The target is a DNA primase from Pseudomonadota, possibly only one domain of it, and the binder is a small helical protein.

Target sequence: MNKSVNRFKSGFNAALLPSAAQYYRKQGLILKGGGEWKSAICPFHPDTKPSLRLRLDSGSFKCMACGAHGGDIVAFHMKRYNLDFVSAVKELGAWRHG

Starting binder sequence: DSERERRRLIMEVVDAYLDGRLSKEQLVRIIERLKNRYNHDAYDQMLNFIESRERDPEEVDKEEFRNIVRYMVKRMPFSIEELRRVVEEELRR

Predicted complex (target, then binder):
């Protein structure tokens, strides 16, 4: 019995998400710091200081100035571009097309 | 173990919603109560997803809904006891 057809049905596949490091650098963020939390100028409010904290392992982010936050790059993408989840993961390349 | 039990319990709630045994409004109230206790963005992500899926249910069938929810649940902080309490309270309405 061929079961592979169901595995290629259109839909979200988290394995297709870019790494947080690839994603954040592509967003044009200049990342500072050598620890687990990097700093960058926040894109969610007018910011002249590197108020955004983010992790390159998980994609978690929090702006210490405006309070924008999320636990992964999908949350970041949704917030930055005002997208719902499905639209965001499609833009991130994580929606497999059958 | 406790992580497997956590996943099992929340997916039972999701299945109840998908099978029509729980309304959208009941599911939203359960998620909101957990959010009020734990205040994590995964709950906001879930609430957004539920609303957007209701607008276009053909794009996200039941299996795809489960797939996406599993992704979000990995990041949701909640205790087994709190989930049971919230669900029991909602079902007694």
């Amino acid at each position: 019995m061929n079961k592979s057809v169901n595995r290629f049905k259109s839909g979200f596949n988290a394995a297709l998400l870019p790494s947080a490091a690839q994603y954040y650098r592509k967003q044009g963020l200049i990342l500072k710091g050598g620890g687990e939390w990097k700093s960058a100028i926040c894109p969610f409010h007018p910011d002249t200081k590197p108020s955004l904290r983010l992790r390159l392992d998980s994609g978690s982010f929090k702006c210490m100035a405006c309070g924008a936050h999320g636990g992964d790059i999908v949350a970041f993408h949704m917030k930055r571009y005002n997208l719902d989840f499905v639209s965001a993961v499609k833009e991130l390349g994580a929606w497999r097309h059958g | 173990d406790s992580e497997r039990e956590r996943r099992r319990l929340i997916m039972e709630v999701v299945d109840a919603y998908l099978d029509g045994r729980l309304s959208k409004e009941q599911l939203v109230r359960i998620i909101e109560r957990l959010k009020n206790r734990y205040n994590h963005d995964a709950y906001d992500q879930m609430l957004n997803f539920i609303e957007s899926r209701e607008r276009d249910p053909e794009e996200v069938d039941k299996e795809e809904f489960r797939n996406i929810v599993r992704y979000m649940v990995k990041r949701m902080p909640f205790s087994i006891e709190e989930l049971r309490r919230v669900v029991e309270e909602e079902l007694r309405r």

Every structure and binding outcome described here is the output of a computer prediction, not a laboratory measurement.

The first mutant carries two replacements, Gln45 to Arg on the binder's third helix and Glu64 to Leu on its fourth. In the parent sequence, Gln45 makes only light contact with the target's Asp72, Val74, Ala75 and Met78. Glu64 rests against the target's Gly11 and Trp95, and its side chain hydrogen-bonds to the backbone of Phe12. The mutant is predicted to bind much more weakly, so the parent sequence stays as it is. Arg45 does form a salt bridge with Asp72 and lies against Met78, but Leu64 keeps only Trp95. Binder residues Asn48 and Ser52 also lose their packing against Met78 and Asp84. A likely factor is that leucine's side chain cannot hydrogen-bond, though the paired test cannot separate the two replacements.

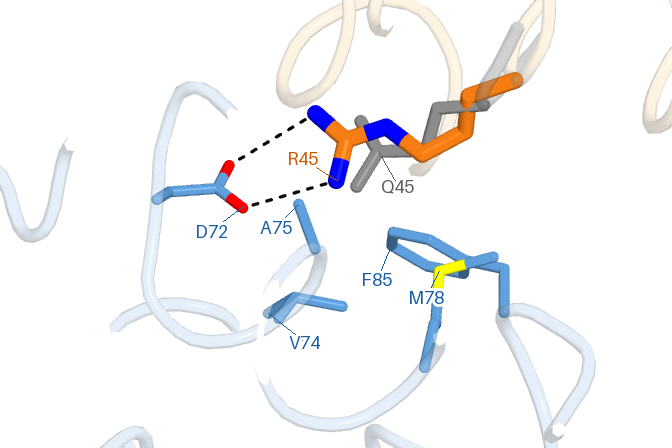
Close-up of Gln45 to Arg, with the old side chain gray, the new one orange, and the target's Asp72, Val74, Ala75, Met78 and Phe85 blue. Here and below, any dashes link polar atoms that lie close in one sampled model; some don't hold up in repeat predictions, and the text doesn't count them.

Another mutant combines Ser52 to Tyr, on the third helix, with Asp61 to Tyr, in the loop that follows it. Ser52 sits against the target's Asp84, while Asp61 has no lasting contact with the target. Modelled binding weakens sharply, and the parent sequence is kept. Yet Tyr52 still lies against Asp84 and adds Val86, and Tyr61 reaches nothing, just like the aspartate before it. The contacts therefore do not explain the drop, and either replacement could be responsible.

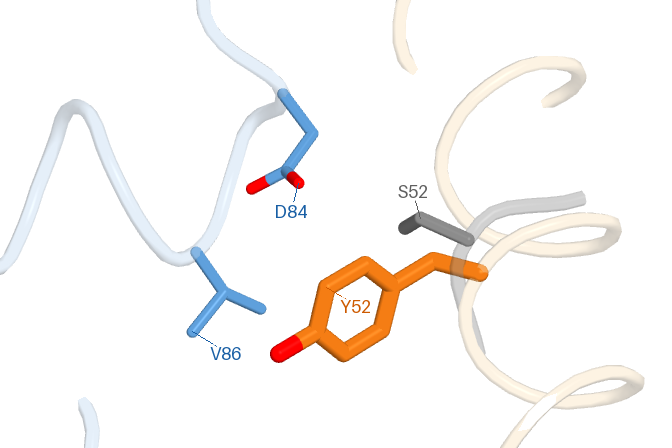
Close-up of Ser52 to Tyr beside the target's Asp84 and Val86.

Here Glu3 becomes Pro on the first helix and Glu64 becomes Thr on the fourth. Glu3 is away from the target. Glu64 has the contacts already described: Gly11, Trp95 and a side-chain hydrogen bond to the backbone of Phe12. This mutant ranks higher, and both replacements pass into the new parent sequence. Pro3 still touches nothing on the target. Thr64 stays against Gly11 and Trp95, and its side chain now hydrogen-bonds to the backbone of Ser10. Elsewhere the picture is mixed: the binder's Tyr71 gains Val74 and Arg75 packs against Asp72, but Arg55 loses a salt bridge with Asp84 and Asn67 loses a hydrogen bond to the backbone of Phe12. Threonine may suit this spot because it is small yet can still hydrogen-bond, although the test does not isolate it from Pro3.

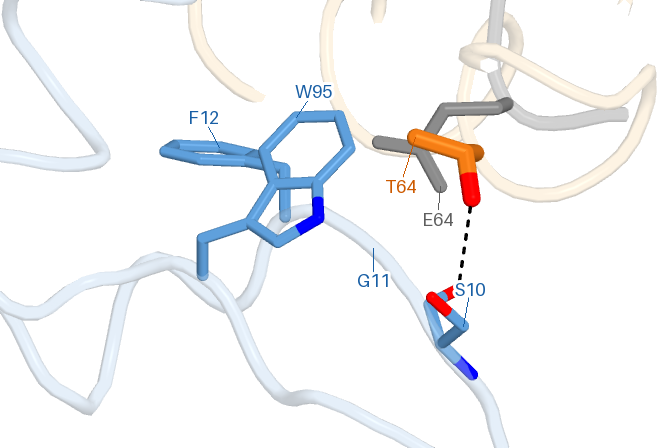
Close-up of Glu64 to Thr near the target's Ser10, Gly11, Phe12 and Trp95.

A single replacement, Asp41 to Ser, comes next on the third helix. Asp41 rests on the target's Gly70, and its side chain hydrogen-bonds to the backbone of Gly71. It also sits close to Asp72, which carries the same negative charge. The modelled interaction becomes far weaker, and the parent sequence does not change. Ser41 now leans on His69 instead, without the hydrogen bond. Tyr71 loses Val74, and Arg75 loses Gly71. Removing a like charge might have seemed helpful, but losing the link to Gly71 probably costs more.

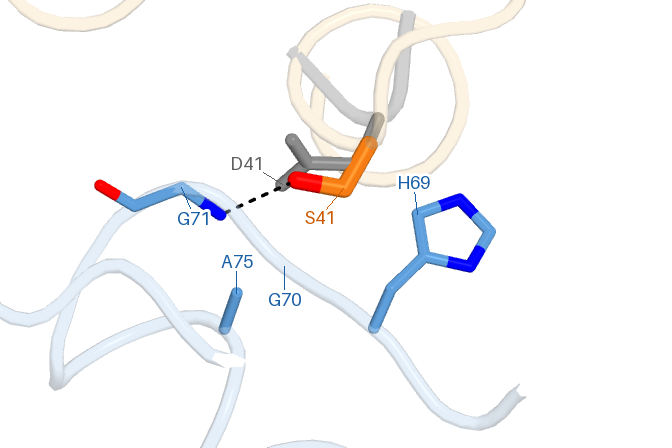
Close-up of Asp41 to Ser around the target's His69, Gly70, Gly71 and Ala75.

Two replacements on the fourth helix are tested together: Asn67 to Met and Arg75 to Lys. Asn67 brushes the target's Phe12. Arg75 packs against Gly71 and Asp72 and forms a salt bridge with Asp72. The mutant ranks far lower, so neither replacement is kept. Met67 touches Phe12 as lightly as asparagine did. Lys75 still lies against Asp72, but the model shows no salt bridge and no contact with Gly71. Lysine is also positively charged, so charge alone may not be enough here; the smaller set of contacts is a plausible part of the loss, with Met67 not ruled out.

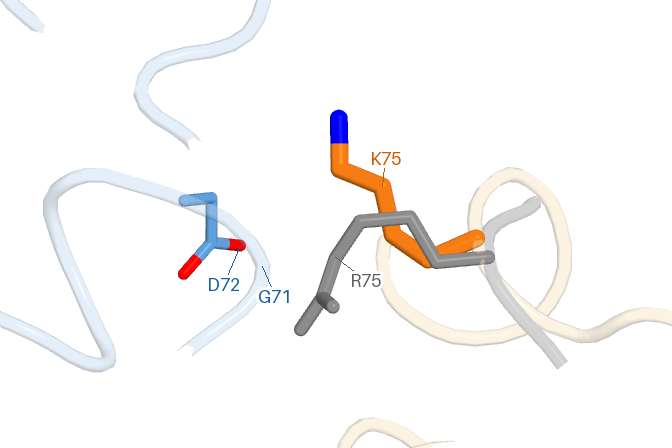
Close-up of Arg75 to Lys next to the target's Gly71 and Asp72.

On the third helix, Phe49 to Ala removes a large aromatic side chain that packs against the target's Phe85 and Val86. This mutant is predicted to bind more tightly, and Ala49 joins the parent sequence. The contacts alone would not have suggested it. Ala49 has no lasting contact with the target, Asn48 no longer packs on Met78, and Ser52 no longer packs on Asp84. Nothing in the interface accounts for the gain, which is a useful warning that more contact need not mean stronger predicted binding.

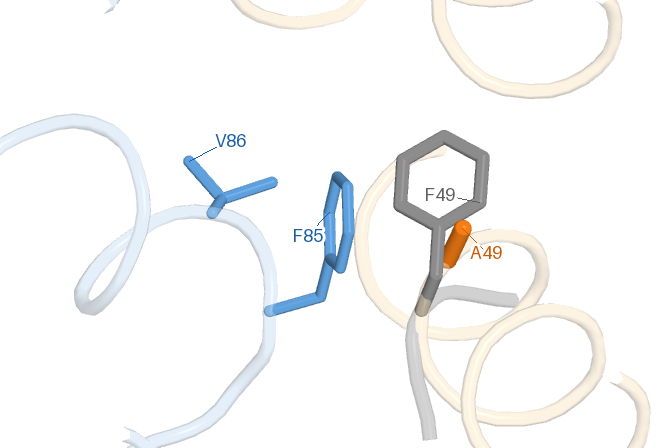
Close-up of Phe49 to Ala beside the target's Phe85 and Val86.

Near the start of the fourth helix, Glu63 to Lys reverses the charge of a residue that has no settled contact with the target. Predicted binding is essentially unchanged, and the parent sequence keeps Glu63. Lys63 comes only lightly near the target's Lys9. Two positive charges offer each other no attraction, which fits the absence of any benefit.

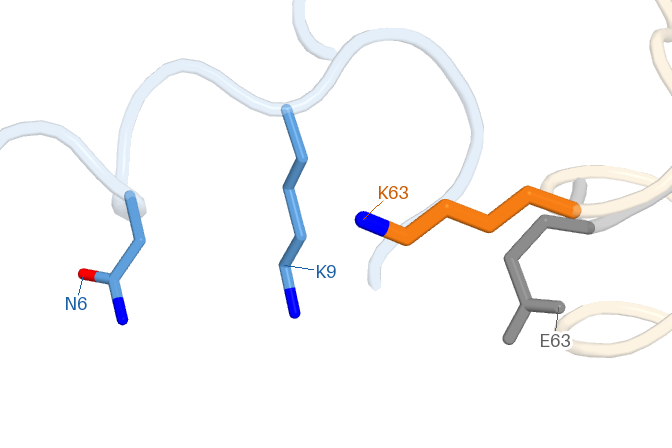
Close-up of Glu63 to Lys near the target's Asn6 and Lys9.

The replacement Ser52 to Tyr returns, now paired with Tyr71 to His on the fourth helix. In the current parent sequence, Ser52 only grazes the target's Asp84 and Val86. Tyr71 is much more involved: it packs against Phe12, Ala14, Leu17, Asp72, Val74 and Phe85, and it hydrogen-bonds to Asp72. The mutant ranks about level with the parent sequence, which is retained. Tyr52 packs more firmly on Asp84 and Val86, while His71 keeps only Phe12 and Ala14. Histidine is still aromatic, which may preserve part of the role, and the new contacts of Tyr52 may offset some of the loss, but the pair leaves both ideas open.

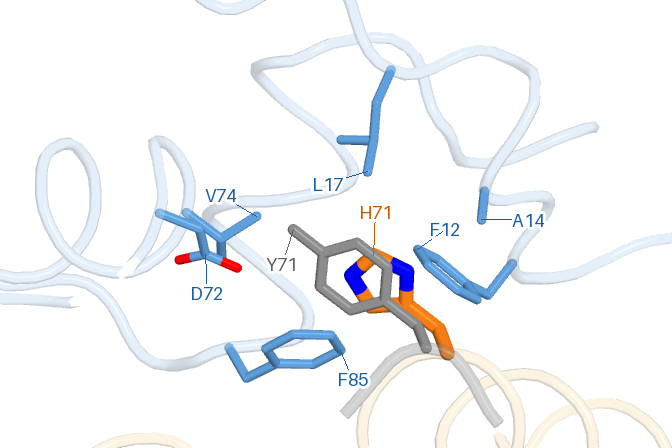
Close-up of Tyr71 to His among the target's Phe12, Ala14, Leu17, Asp72, Val74 and Phe85.

Gln45 to Tyr on the third helix is joined by Arg75 to Leu on the fourth. Gln45 hydrogen-bonds to the target's Asp72 and packs on Phe85. Arg75 lies against Gly71 and Asp72 and holds its salt bridge with Asp72. The computed interaction is far weaker, and the parent sequence stands. Tyr45 shifts to Ala75 and Met78, while Leu75 only skims Gly71 and Asp72. Asp41 also loses both its packing on Gly70 and its hydrogen bond to Gly71. Both replacements remove polar links to Asp72, and uncharged leucine cannot form a salt bridge with it, so this is the likeliest source of the loss, though its division between the two is unknown.

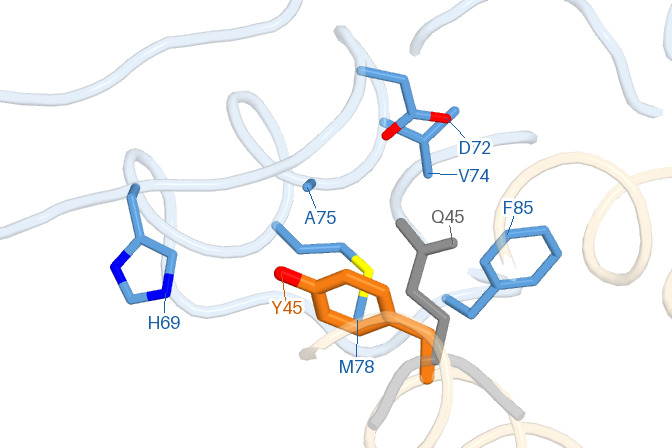
Close-up of Gln45 to Tyr near the target's His69, Asp72, Val74, Ala75, Met78 and Phe85.

This mutant replaces Ser52 with Ile on the third helix and Val60 with Leu in the neighboring loop. Ser52 lightly touches the target's Asp84 and Val86, and Val60 lightly touches Val86 and Trp95. The pair is predicted to weaken binding, and the parent sequence is unchanged. Both new side chains pack more firmly, Ile52 on Asp84 and Val86 and Leu60 on Val86, although Leu60 gives up Trp95. The added greasy contact brings no predicted benefit, and the contacts do not show why.

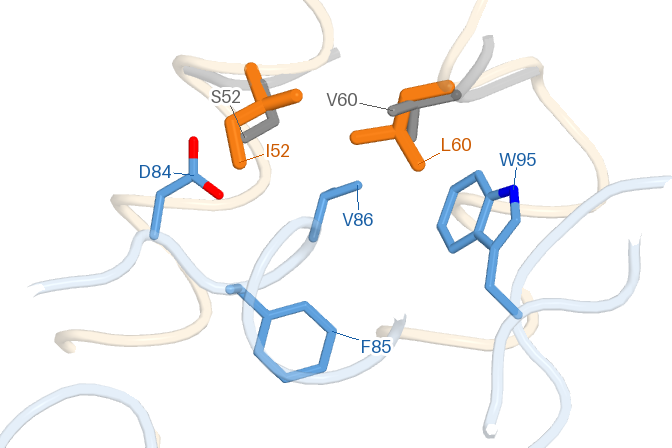
Close-up of Ser52 to Ile and Val60 to Leu around the target's Asp84, Phe85, Val86 and Trp95.

Asn48 to Ser is a modest trim on the third helix. Asn48 packs against the target's Asp84, and its side chain hydrogen-bonds to the backbone of Phe85. The mutant ranks about the same, so asparagine remains in the parent sequence. Ser48 keeps the hydrogen bond but loses the packing on Asp84, while nearby Ser52 settles against Val86. Serine is smaller but still polar, and the surviving hydrogen bond probably explains why so little changes.

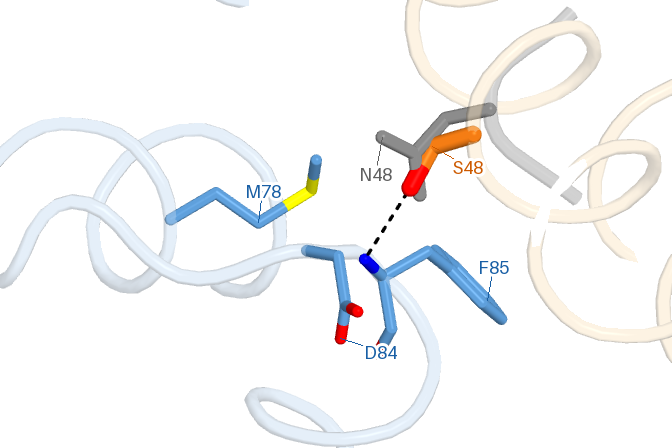
Close-up of Asn48 to Ser by the target's Met78, Asp84 and Phe85.

Two residues with many contacts change together: Asp41 to Glu on the third helix and Tyr71 to Gly on the fourth. Asp41 supplies packing on the target's Gly70 and the hydrogen bond to the backbone of Gly71. Tyr71 supplies its broad set of contacts, from Phe12 to Phe85, and its hydrogen bond to Asp72. Predicted binding falls steeply, and the parent sequence is kept. The model settles on no reliable arrangement of the two proteins, so there are no new contacts to interpret. Glycine has no side chain to replace the tyrosine ring, which is a likely contributor, but the effect of Glu41 cannot be separated from it.

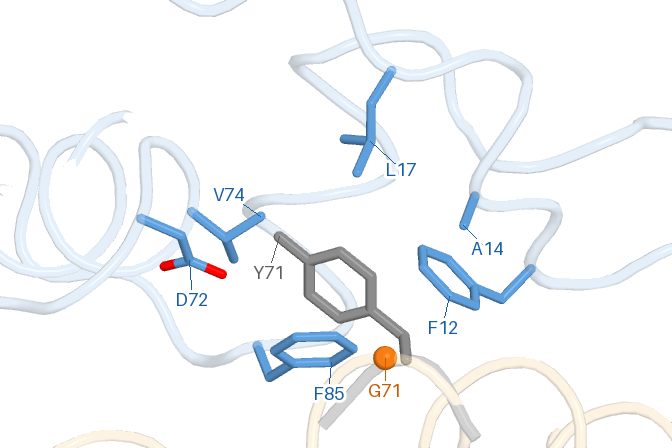
Close-up of Tyr71 to Gly, the mutant laid onto the parent's pose, with the target's Phe12, Ala14, Leu17, Asp72, Val74 and Phe85.

Arg55 to Phe, near the end of the third helix, exchanges a positive charge for an aromatic ring. Arg55 only lightly touches the target's Asp84. Even so, the mutant is predicted to bind much more weakly, and arginine stays. Phe55 loses Asp84 and lightly touches Val86 instead. Losing a positive charge near an acidic residue may matter, but contacts this slight do not fully explain so large a drop.

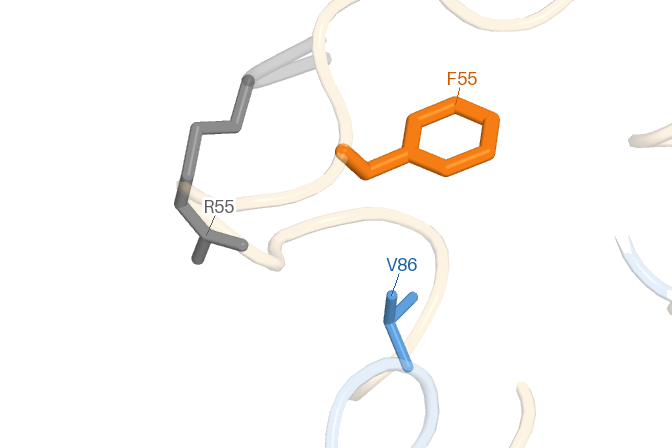
Close-up of Arg55 to Phe, the parent binder laid onto the mutant's pose, with the target's Val86.

Glu63 is tested again, this time as Glu63 to Pro. The glutamate has no lasting contact with the target. The modelled interaction holds steady, and the parent sequence keeps its glutamate. Pro63 makes no lasting contact either. Since the residue stands apart from the interface in both versions, a neutral result is unsurprising.

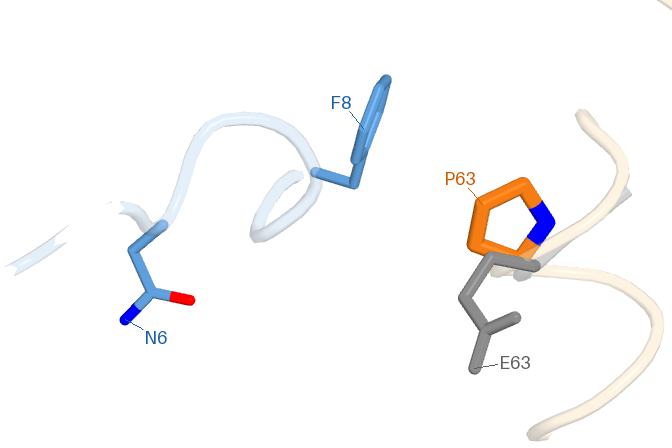
Close-up of Glu63 to Pro near the target's Asn6 and Phe8.

Asp41 to Phe places a large aromatic side chain where the aspartate packs on the target's Gly70, hydrogen-bonds to the backbone of Gly71 and sits near Asp72. The mutant ranks lower, and Asp41 is retained. Phe41 stays against Gly70 and gains Ala75, but its side chain cannot make the hydrogen bond to Gly71. That missing polar link is the probable reason the extra packing does not pay off.

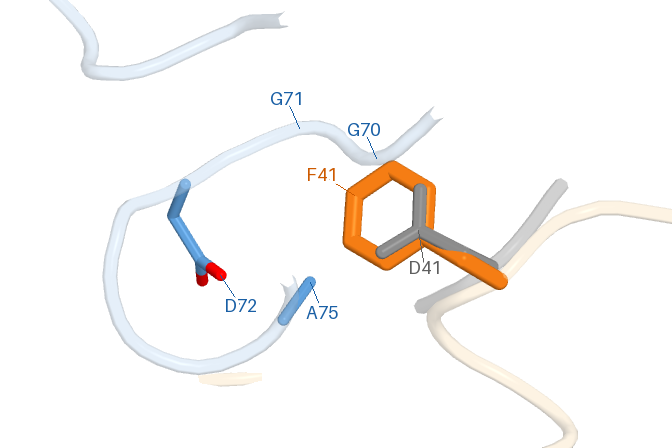
Close-up of Asp41 to Phe around the target's Gly70, Gly71, Asp72 and Ala75.

Asn67 to Ser shortens a polar side chain on the fourth helix that only grazes the target's Phe12. Predicted binding barely moves, and the parent sequence keeps asparagine. Ser67 grazes Phe12 in the same way. With so little contact before or after, the position seems to have little at stake in this exchange.

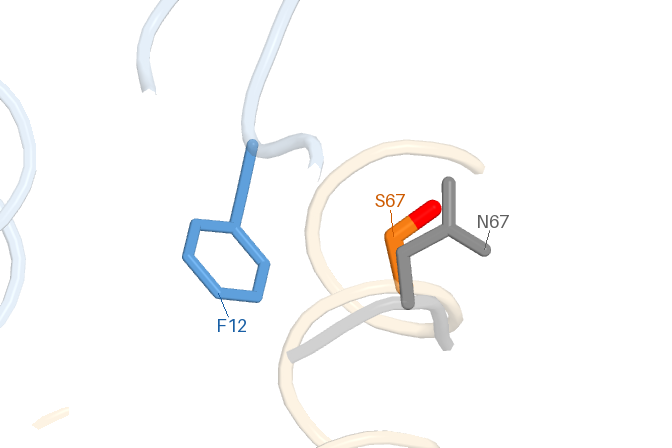
Close-up of Asn67 to Ser beside the target's Phe12.

Asp41 to Ser appears once more, accompanied by Met72 to Leu on the fourth helix. Asp41 has its usual contacts with Gly70 and Gly71, and Met72 packs on the target's Phe85. The result is close to level with the parent sequence, which is not replaced. This time the side chain of Ser41 does hydrogen-bond to the backbone of Gly71, although it loses Gly70. Leu72 touches Phe85 only lightly, and Gln45 gains packing on Met78. When Ser41 was tested alone, that hydrogen bond was missing and predicted binding fell sharply. Keeping the bond may explain the difference, but the contribution of Leu72 is not isolated.

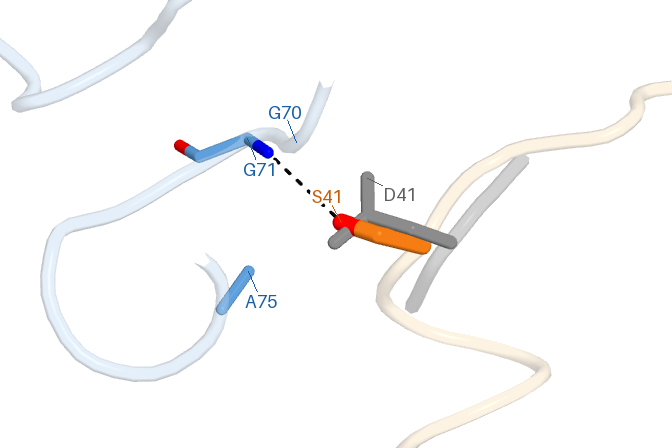
Close-up of Asp41 to Ser near the target's Gly70, Gly71 and Ala75.

The best design overall is the parent sequence carrying Glu3 to Pro, Glu64 to Thr and Phe49 to Ala. It is predicted to bind far more tightly than the starting binder.

Best binder sequence: DSPRERRRLIMEVVDAYLDGRLSKEQLVRIIERLKNRYNHDAYDQMLNAIESRERDPEEVDKETFRNIVRYMVKRMPFSIEELRRVVEEELRR

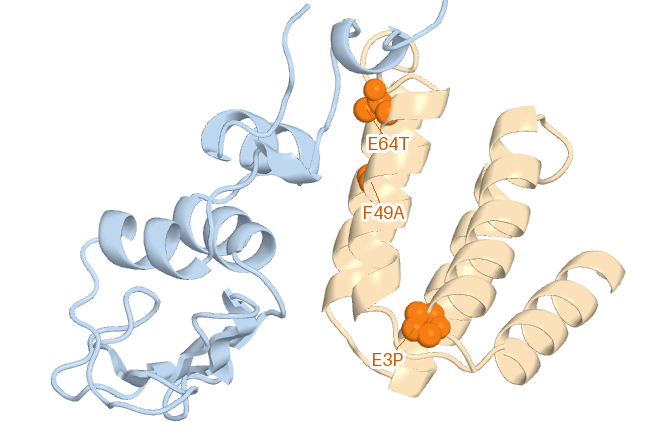
The whole complex, with the target pale blue, the binder pale orange, and the side chains that differ from the starting binder shown as orange spheres.

The predictions favor a binder that meets this target with two helices carrying a mixture of polar and aromatic side chains. Around the target's Gly70, Gly71 and Asp72, position 41 needs a side chain that can hydrogen-bond to the backbone of Gly71. Aspartate does this reliably in the parent sequence, serine does so in only one of its two models, and phenylalanine does not. Position 75 favors arginine, which pairs with Asp72; lysine and leucine both appear in much weaker mutants, though always with a second replacement. Glutamine at position 45 also looks worth keeping, with the same caution, since arginine and tyrosine there fare badly only in pairs.

At position 71, an aromatic side chain suits the pocket lined by Phe12, Ala14, Leu17, Val74 and Phe85. Tyrosine makes the fullest contact, histidine may be tolerated, and glycine is a poor prospect, although neither was tested alone. Position 64 favors a small polar residue such as threonine over leucine, again with the doubt that comes from paired tests. Position 48 needs a polar side chain that can reach the backbone of Phe85, and either asparagine or serine will do. Position 55 favors arginine over phenylalanine, for reasons the contacts only partly reveal.

Added bulk deserves suspicion along the side facing Asp84 and Val86. Alanine is preferred to phenylalanine at position 49, and tyrosine or isoleucine at position 52 brings no predicted gain in any combination tried. Positions 63 and 67 tolerate some changes and offer little leverage. Two residues that were never varied, Glu59 with its salt bridge to Lys90 and Ile68 against Phe12 and Phe85, are also part of the best model's interface and are sensible to preserve. Overall, the predictions favor protecting the specific polar links and the aromatic anchor before adding greasy surface.